# Fitting a helical minibinder to a Cytophagales deaminase

The surface in question belongs to a zinc-binding CMP/dCMP deaminase from Cytophagales. It is largely hydrophobic, formed by a short stretch of helix and the loops around it, and an 83-residue minibinder covers it with its first and third helices.

Target sequence: MDEHHKFLQRCHELALQAGRSGNTPVGAVIVREGVIVGEGIEATRPDNDITRHAEVEAIRDALNRLGTDKLTGCAMYTTHEPCILCSYAIRHYQISWVGFEHAVPAVGGVSSPWPILTAADIQIWTPPPMIVTFESPHDA

Starting binder: NEEELEGDKLEFDFLAKFLIKIVRDSLAAMPEPDPELEEILEELEEALKYFEENREEIGSREIRSMLDDMFYIMVRIMERLGR

The predicted pose of the binder on its target:
């Protein structure tokens, strides 16, 4: 759908900014009702702070912009499969839809041995988000 | 409030057990011992034991601090696994 590609294109723009700053080129956005409400640029360097992954940055930005402590009804678009840490945050903040382009099977929340993003039997959380994968024409 | 407190306790219980599984799986897959992951496993097991023994007495401030500690431990695990 053209709407998905609009948000993925924004993720690519943010990923390019991450790369220019010496970070892994990962970008993420949070969308609610067709509007970007948060953006994240990978910012783990120079401090090696993995809490500054693009996905967590996008969540932090969205929470701040919306003035809320949950992201119910929001979607995340990201260039890369969220890792386990980012996937925990996605579940904790109740994001209900996640789309990404590149799998990260070593530590990803969908494709790794620890698929926390798709786990359905966690009683304290809402049902897992819908997961959509997109083909990328190039590696990011 | 009591719903948020119980929710936080359930989240801690899930997260601690989830992280223990990740560390145990990782150690079992490694050809040689990893002292940092072994230390992390000990920290997780002690935290879960403390939680289970003190569940009724743990209040909102303490459980949130314990969740923060779990998040920091998750960071250490992920750094070791190479994301």
């Amino acid at each position: 759908m053209d709407e998905h590609h609009k948000f993925l294109q924004r993720c690519h723009e943010l990923a390019l900014q991450a790369g220019r700053s010496g970070n892994t080129p990962v970008g993420a956005v949070i969308v609610r009702e067709g509007v970007i409400v948060g953006e994240g640029i990978e910012a783990t360097r120079p401090d090696n702070d993995i809490t500054r992954h693009a996905e967590v940055e996008a969540i932090r930005d969205a929470l701040n912009r919306l003035g809320t402590d949950k992201l119910t009804g929001c979607a995340m678009y990201t260039t890369h499969e969220p890792c386990i840490l980012c996937s925990y945050a996605i579940r904790h903040y109740q994001i209900s839809w996640v789309g990404f382009e590149h799998a990260v099977p070593a530590v990803g929340g969908v494709s790794s041995p620890w698929p926390i993003l798709t786990a359905a039997d966690i009683q304290i959380w809402t049902p897992p988000p819908m997961i959509v994968t997109f083909e990328s024409p190039h590696d990011a | 409030n009591e719903e948020e407190l119980e929710g936080d306790k359930l989240e801690f219980d899930f997260l601690a057990k989830f992280l223990i599984k990740i560390v145990r799986d990782s150690l079992a897959a490694m050809p040689e011992p990893d002292p940092e992951l072994e230390e992390i496993l000990e920290e997780l097991e002690e935290a879960l034991k403390y939680f289970e023994e003190n569940r009724e007495e743990i209040g909102s401030r303490e459980i949130r601090s314990m969740l923060d500690d779990m998040f920091y431990i998750m960071v250490r695990i992920m750094e070791r696994l190479g994301r």

At the start, the binder's first helix lies along the target's Tyr88, His92 and the loop residues from Trp114 to Trp125. Its third helix reaches the target's Ile50, Thr51 and the stretch from Cys83 to Tyr88.

All structures and outcomes here are computed, and none has been checked by experiment. Each round edits the best binder so far, the parent sequence, and is judged against it.

## Round 1: I22M + F71M

With I22M + F71M, predicted affinity is higher. In the first helix, the binder's Met22 keeps the contact Ile22 had with the target's Trp114 but lets go of Ile84. In the third, Met71 touches the target's Thr51 and Leu85, as Phe71 did, and adds Tyr88. The binder's Glu11 also gains a hydrogen bond to the target's Trp125, although its Asp25 loses one to Trp114.

Flexible methionine may suit this uneven surface, but neither edit can be credited alone. Both enter the parent sequence.

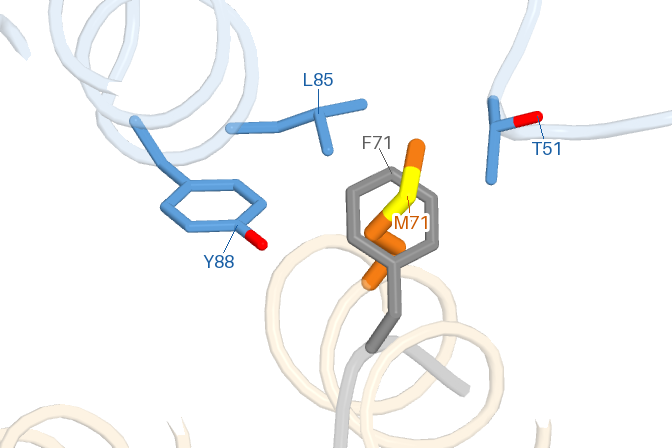
F71M beside the target's Thr51, Leu85 and Tyr88, with the old side chain gray, the new one orange and target residues blue. Throughout, dashed lines are the polar contacts of just the one model drawn; some don't hold up in repeat predictions, and the text doesn't count them.

## Round 2: L15G + L67P

L15G + L67P is predicted to be severely damaging. The binder's Leu15 rested against the target's Tyr88, which Leu67 only grazed, and the edited binder cannot be placed reliably. Glycine removes a hydrophobic side chain and proline interrupts backbone hydrogen bonding, so either could unsettle its helix. The edits are dropped.

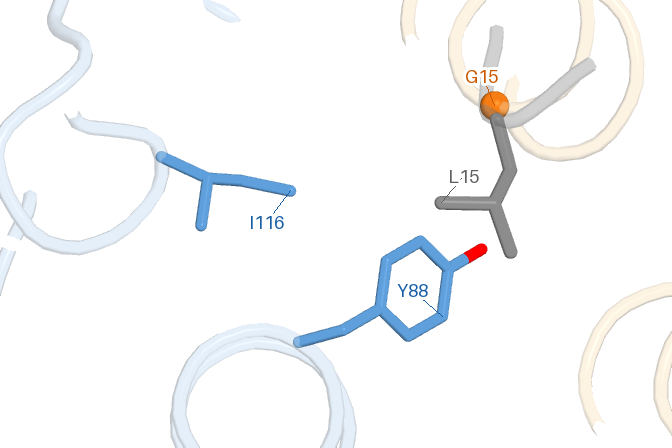
L15G with the target's Tyr88 and Ile116.

## Round 3: S26I + L67Y

S26I + L67Y gives a poorer predicted binder. Both positions had been at the fringe of the interface. Now the binder's Ile26 leans on the target's Trp114, and its Tyr67 lies against the target's Tyr88 and hydrogen-bonds to it.

Meanwhile, the binder's Glu11 loses its bond to the target's Trp125 and its close fit against His92. That may outweigh the gains, though the contacts alone do not settle it. The parent sequence stays.

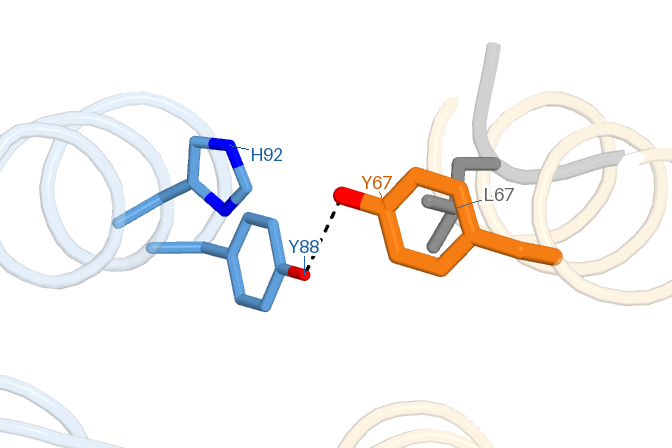
L67Y with the target's Tyr88 and His92.

## Round 4: E11R + F14V

After E11R + F14V, predicted affinity is far lower, and no dependable complex emerges. The binder's Glu11 had hydrogen-bonded to the target's Tyr88, His92 and Trp125, while Phe14 sat against Ile122 and Trp125. Arginine cannot accept hydrogen bonds as a carboxylate does, and valine lacks the reach of a phenyl ring. Either could explain the loss, and neither is kept.

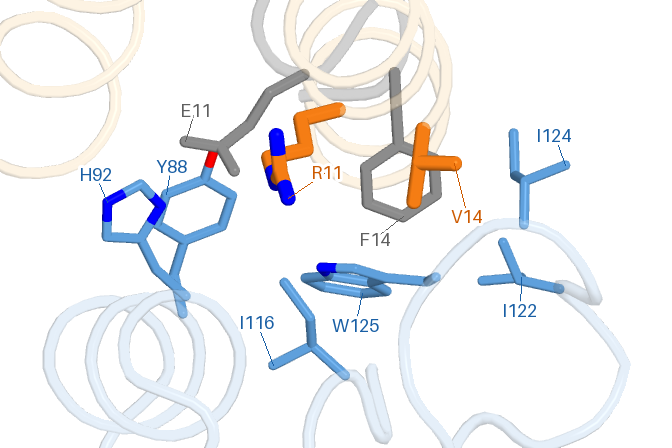
E11R and F14V with the target's Tyr88, His92, Ile116, Ile122, Ile124 and Trp125.

## Round 5: M74W + M78K

M74W + M78K is predicted to be very harmful. These third-helix methionines covered the target's Ile84 and Leu85, with Met74 extending to Tyr88 and Met78 to Cys83 and Val107. Without them, the binder's position becomes uncertain. Tryptophan may be too bulky here, and lysine would bring a charge into a greasy patch. Both methionines remain.

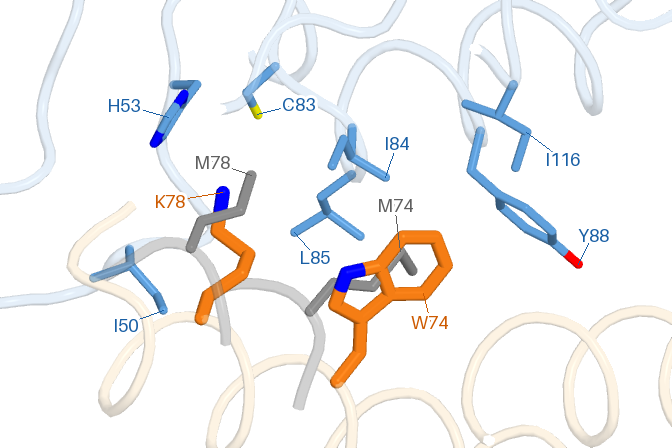
M74W and M78K with the target's Ile50, His53, Cys83, Ile84, Leu85, Tyr88 and Ile116.

## Round 6: F14H + L81I

The F14H + L81I variant is predicted to bind much more weakly. The binder's His14 still meets the target's Ile122 but loses Trp125. Its Ile81, near the end of the third helix, keeps the target's Trp114 and adds Val107. The smaller, more polar ring at position 14 is the likelier culprit, though it is not tested alone. Both edits are discarded.

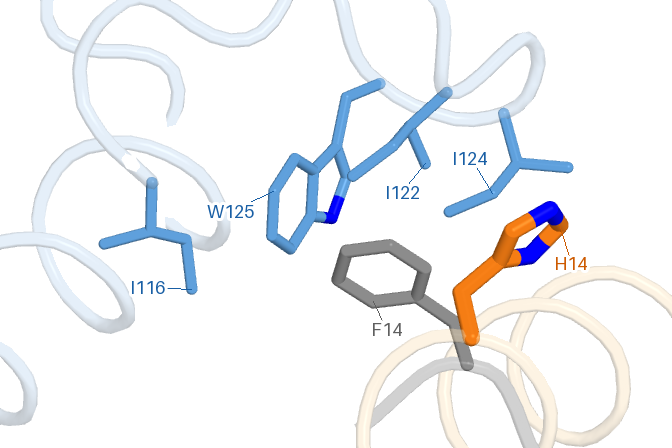
F14H with the target's Ile116, Ile122, Ile124 and Trp125.

## Round 7: E11L + V75T

E11L + V75T makes a far poorer predicted binder. The binder's Leu11 touches the target's Ile124 and Trp125, but the glutamate's hydrogen bonds to Tyr88, His92 and Trp125 are gone. In the third helix, Thr75 keeps the target's Ile50 and loses Thr51. Hydrophobic contact at position 11 seems a poor substitute for polar bonds, although threonine may share the blame. The parent sequence is unchanged.

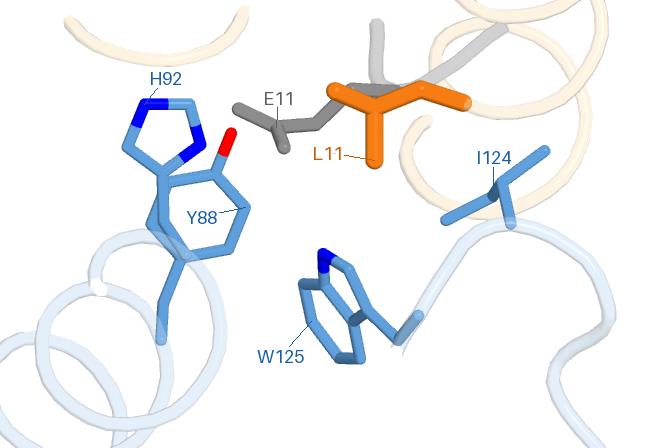
E11L with the target's Tyr88, His92, Ile124 and Trp125.

## Round 8: D25E + V75G

D25E + V75G is predicted to be advantageous. The binder's Asp25 had no lasting partner, whereas Glu25, one carbon longer, hydrogen-bonds to the target's Trp114. Val75 had pressed against the target's Ile50 and Thr51, and Gly75 only skims Ile50 and Leu85.

Glycine usually destabilizes a helix, but here the room it frees may let its neighbors settle: the binder's Arg76 now reaches the target's Ile50, and Met78 reaches His53. Its Phe18 also regains contact with the target's Ile84. The benefit belongs to the pair, and both join the parent sequence.

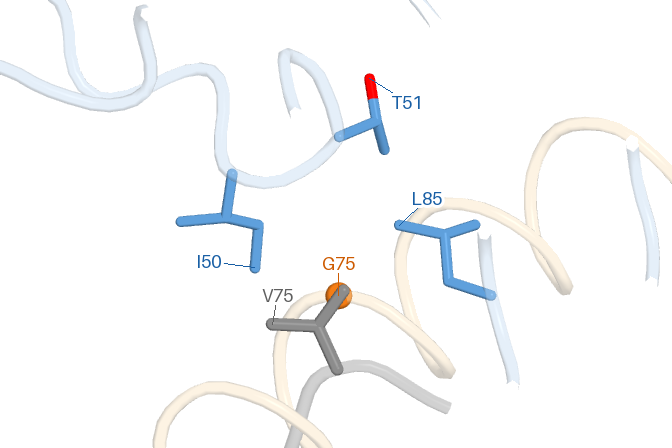
V75G with the target's Ile50, Thr51 and Leu85.

## Round 9: E25D + M74R

Predicted affinity is sharply lower with E25D + M74R, and the model finds no convincing way to seat the binder. The edits shorten the side chain that bonded to the target's Trp114 and put a charge where the binder's Met74 covered Leu85 and Tyr88. Earlier parent sequences managed with Asp25, so suspicion falls mainly on arginine. Neither edit survives.

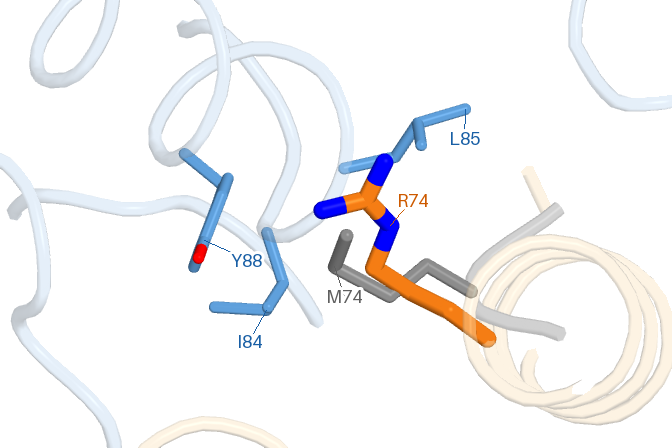
M74R with the target's Ile84, Leu85 and Tyr88.

## Round 10: E11Y + R83Y

E11Y + R83Y is predicted to be highly damaging, leaving the binding arrangement unresolved. The binder gives up Glu11's hydrogen bonds along with its C-terminal Arg83, which formed salt bridges with the target's Glu42 and Glu55 and a hydrogen bond with His53. Tyrosine supplies neither charge, so both ends of the interface probably suffer. The pair is dropped.

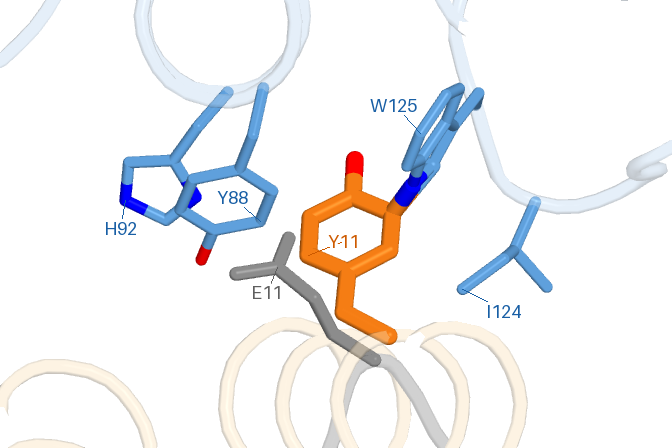
E11Y with the target's Tyr88, His92, Ile124 and Trp125.

## Round 11: F18D + L67A

With F18D + L67A, the binder is predicted to bind far more weakly. Its Phe18, midway along the first helix, had nestled among the target's Ile84, Trp114 and Ile116. Asp18 leaves them and hydrogen-bonds to Tyr88, while Ala67 gives up only a glancing contact with that same target residue. The new bond probably cannot repay the lost hydrophobic cover, and the parent sequence stands.

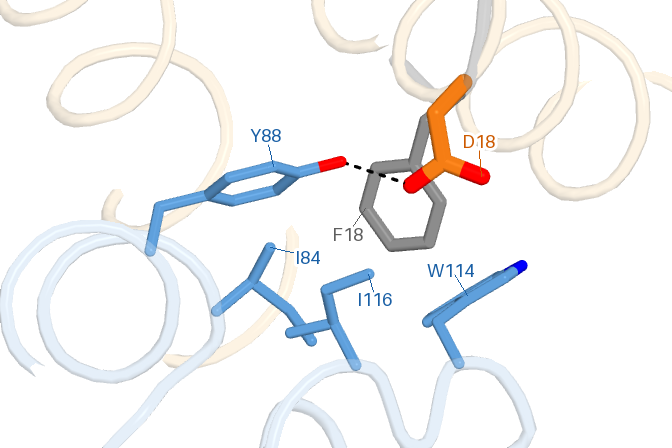
F18D with the target's Ile84, Tyr88, Trp114 and Ile116.

## Round 12: L15I + Y72F

L15I + Y72F is predicted to be harmless, with no clear gain. The binder's Ile15 meets the target's Tyr88 just as leucine did. In the third helix, Phe72 keeps the target's Ile50 but loses Thr51. Both swaps preserve size and hydrophobic character, which may explain the tolerance, even as the binder's Arg83 slips from the target's Glu42 and His53. Neither is carried forward.

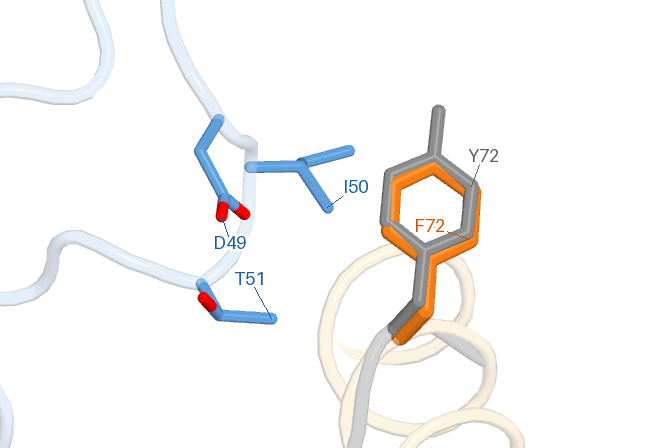
Y72F with the target's Asp49, Ile50 and Thr51.

## Round 13: E11M + F14I

For E11M + F14I, predicted affinity is much lower. The binder's Met11 still lies against the target's Tyr88, Ile124 and Trp125, but without hydrogen bonds. Ile14 merely brushes the target's Ile122 and Ile124, where Phe14 had fitted against Ile116, Ile122 and Trp125. Being hydrophobic is apparently not enough for this pair of positions, and both edits are set aside.

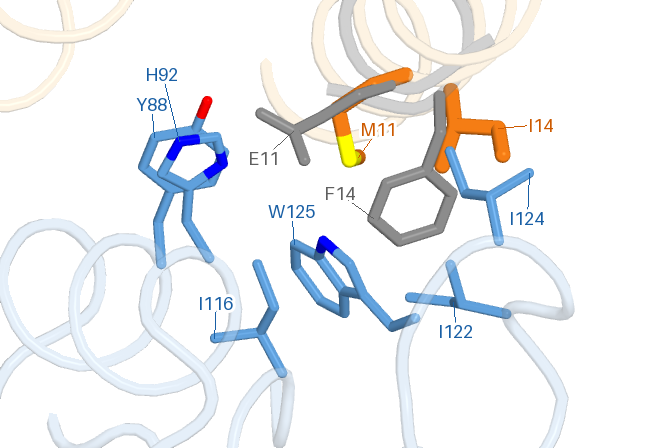
E11M and F14I with the target's Tyr88, His92, Ile116, Ile122, Ile124 and Trp125.

## Round 14: Y72F + E79D

Y72F + E79D is predicted to be tolerated, leaving things about level. This time the binder's Phe72 touches the target's Asp49 and Thr51 in place of Ile50 and Thr51. Its shorter Asp79 no longer reaches the target's Ile50. Neither the tyrosine hydroxyl nor the glutamate's length appears essential, and the parent sequence is retained.

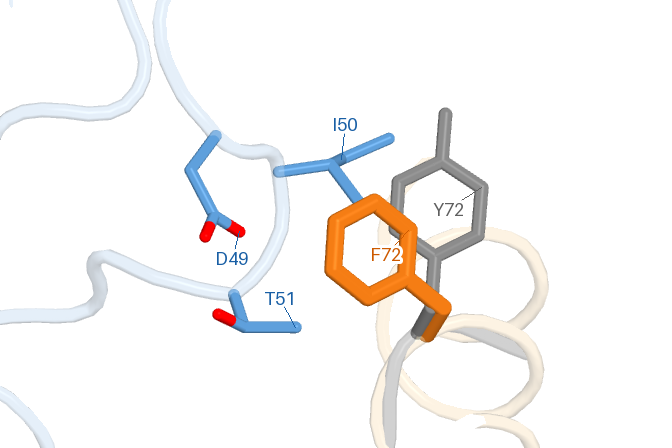
Y72F with the target's Asp49, Ile50 and Thr51.

## Round 15: E25V + M78I

E25V + M78I is predicted to be harmful. The binder's Val25 trades a hydrogen bond to the target's Trp114 for nonpolar contact. Ile78 keeps the target's His53 and Cys83 and adds Leu85, but loses Ile84 and Val107. A branched side chain may be unable to reach where methionine does, though the lost bond could matter too. The edits are not kept.

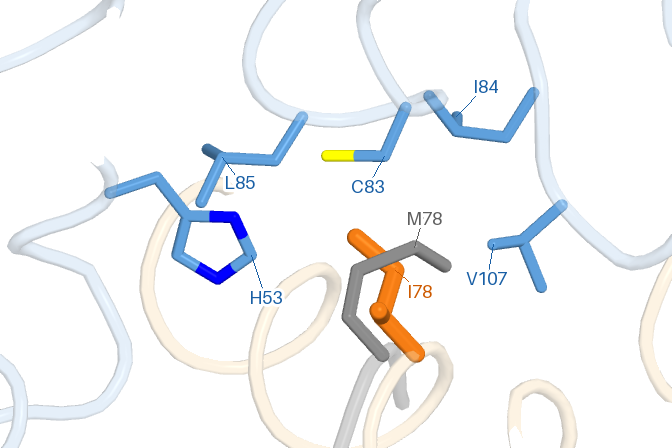
M78I with the target's His53, Cys83, Ile84, Leu85 and Val107.

## Round 16: F18H + L81P

F18H + L81P yields a much poorer predicted binder. The binder's His18 holds on to the target's Trp114 but loses Ile84 and Ile116, while Pro81 abandons Val107. Proline may also distort the helix end, since the binder's nearby Arg83 loses its bonds to the target's Glu42 and His53. Both edits are rejected.

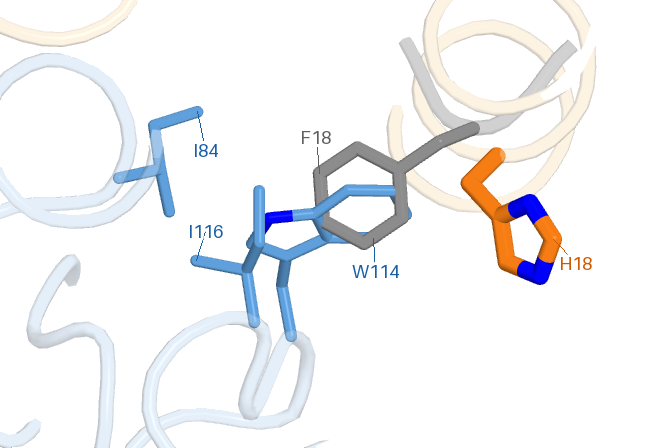
F18H with the target's Ile84, Trp114 and Ile116.

## Round 17: F18W + R83Q

The F18W + R83Q variant is predicted to bind more weakly. The binder's Trp18 keeps the target's Trp114 and Ile116 but misses Ile84. Neutral Gln83 finds no regular partner, forfeiting the salt bridges to the target's Glu42 and Glu55. The drop is milder than with aspartate or histidine at position 18, perhaps because a large hydrophobic ring remains, though the accompanying edits differ. The parent sequence stays.

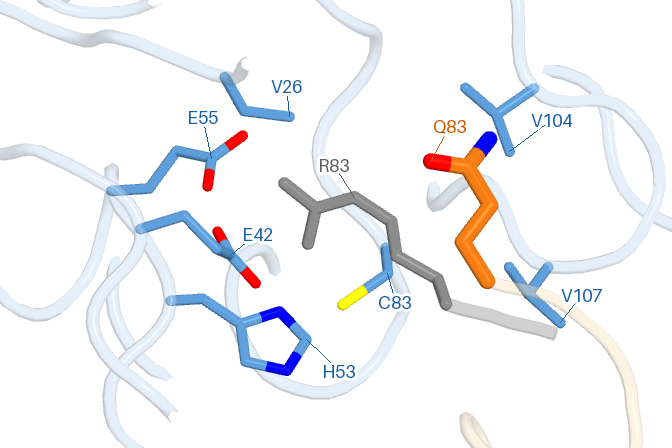
R83Q with the target's Val26, Glu42, His53, Glu55, Cys83, Val104 and Val107.

## What this target wants

The best design is the one from round 8, carrying I22M + D25E + F71M + V75G. It is predicted to bind far more tightly than the starting binder, with a confidently modelled interface.

Final binder: NEEELEGDKLEFDFLAKFLIKMVRESLAAMPEPDPELEEILEELEEALKYFEENREEIGSREIRSMLDDMMYIMGRIMERLGR

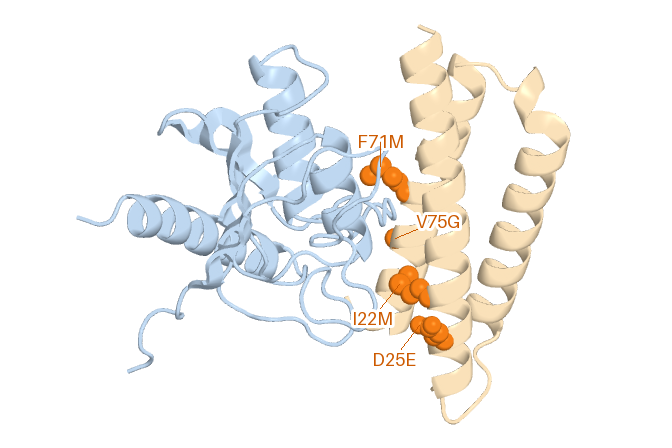
The final complex, with the target pale blue, the binder pale orange and side chains that differ from the start as orange spheres.

Because the edits came in pairs, each position's preference is an inference. On the binder's first helix, the predictions favor glutamate at 11, accepting hydrogen bonds from the target's Tyr88, His92 and Trp125. They favor phenylalanines at 14 and 18 to cover the hydrophobic surface formed by the target's Ile84, Trp114, Ile116, Ile122 and Trp125. Leucine or isoleucine serves at binder position 15, while Met22 and Glu25 attend to the target's Trp114.

On the third helix, they favor flexible methionines at 71, 74 and 78 over the target's Ile84, Leu85 and Tyr88, with little bulk at 75. The binder's terminal arginine suits the target's acidic Glu42 and Glu55, and positions 72 and 79 allow conservative changes.

The predictions argue against replacing the binder's Glu11, shrinking its central aromatic rings, putting charges at 18, 74 or 78, or introducing proline into its helices. Extra contacts at the fringe offer no predicted benefit when the central ones loosen.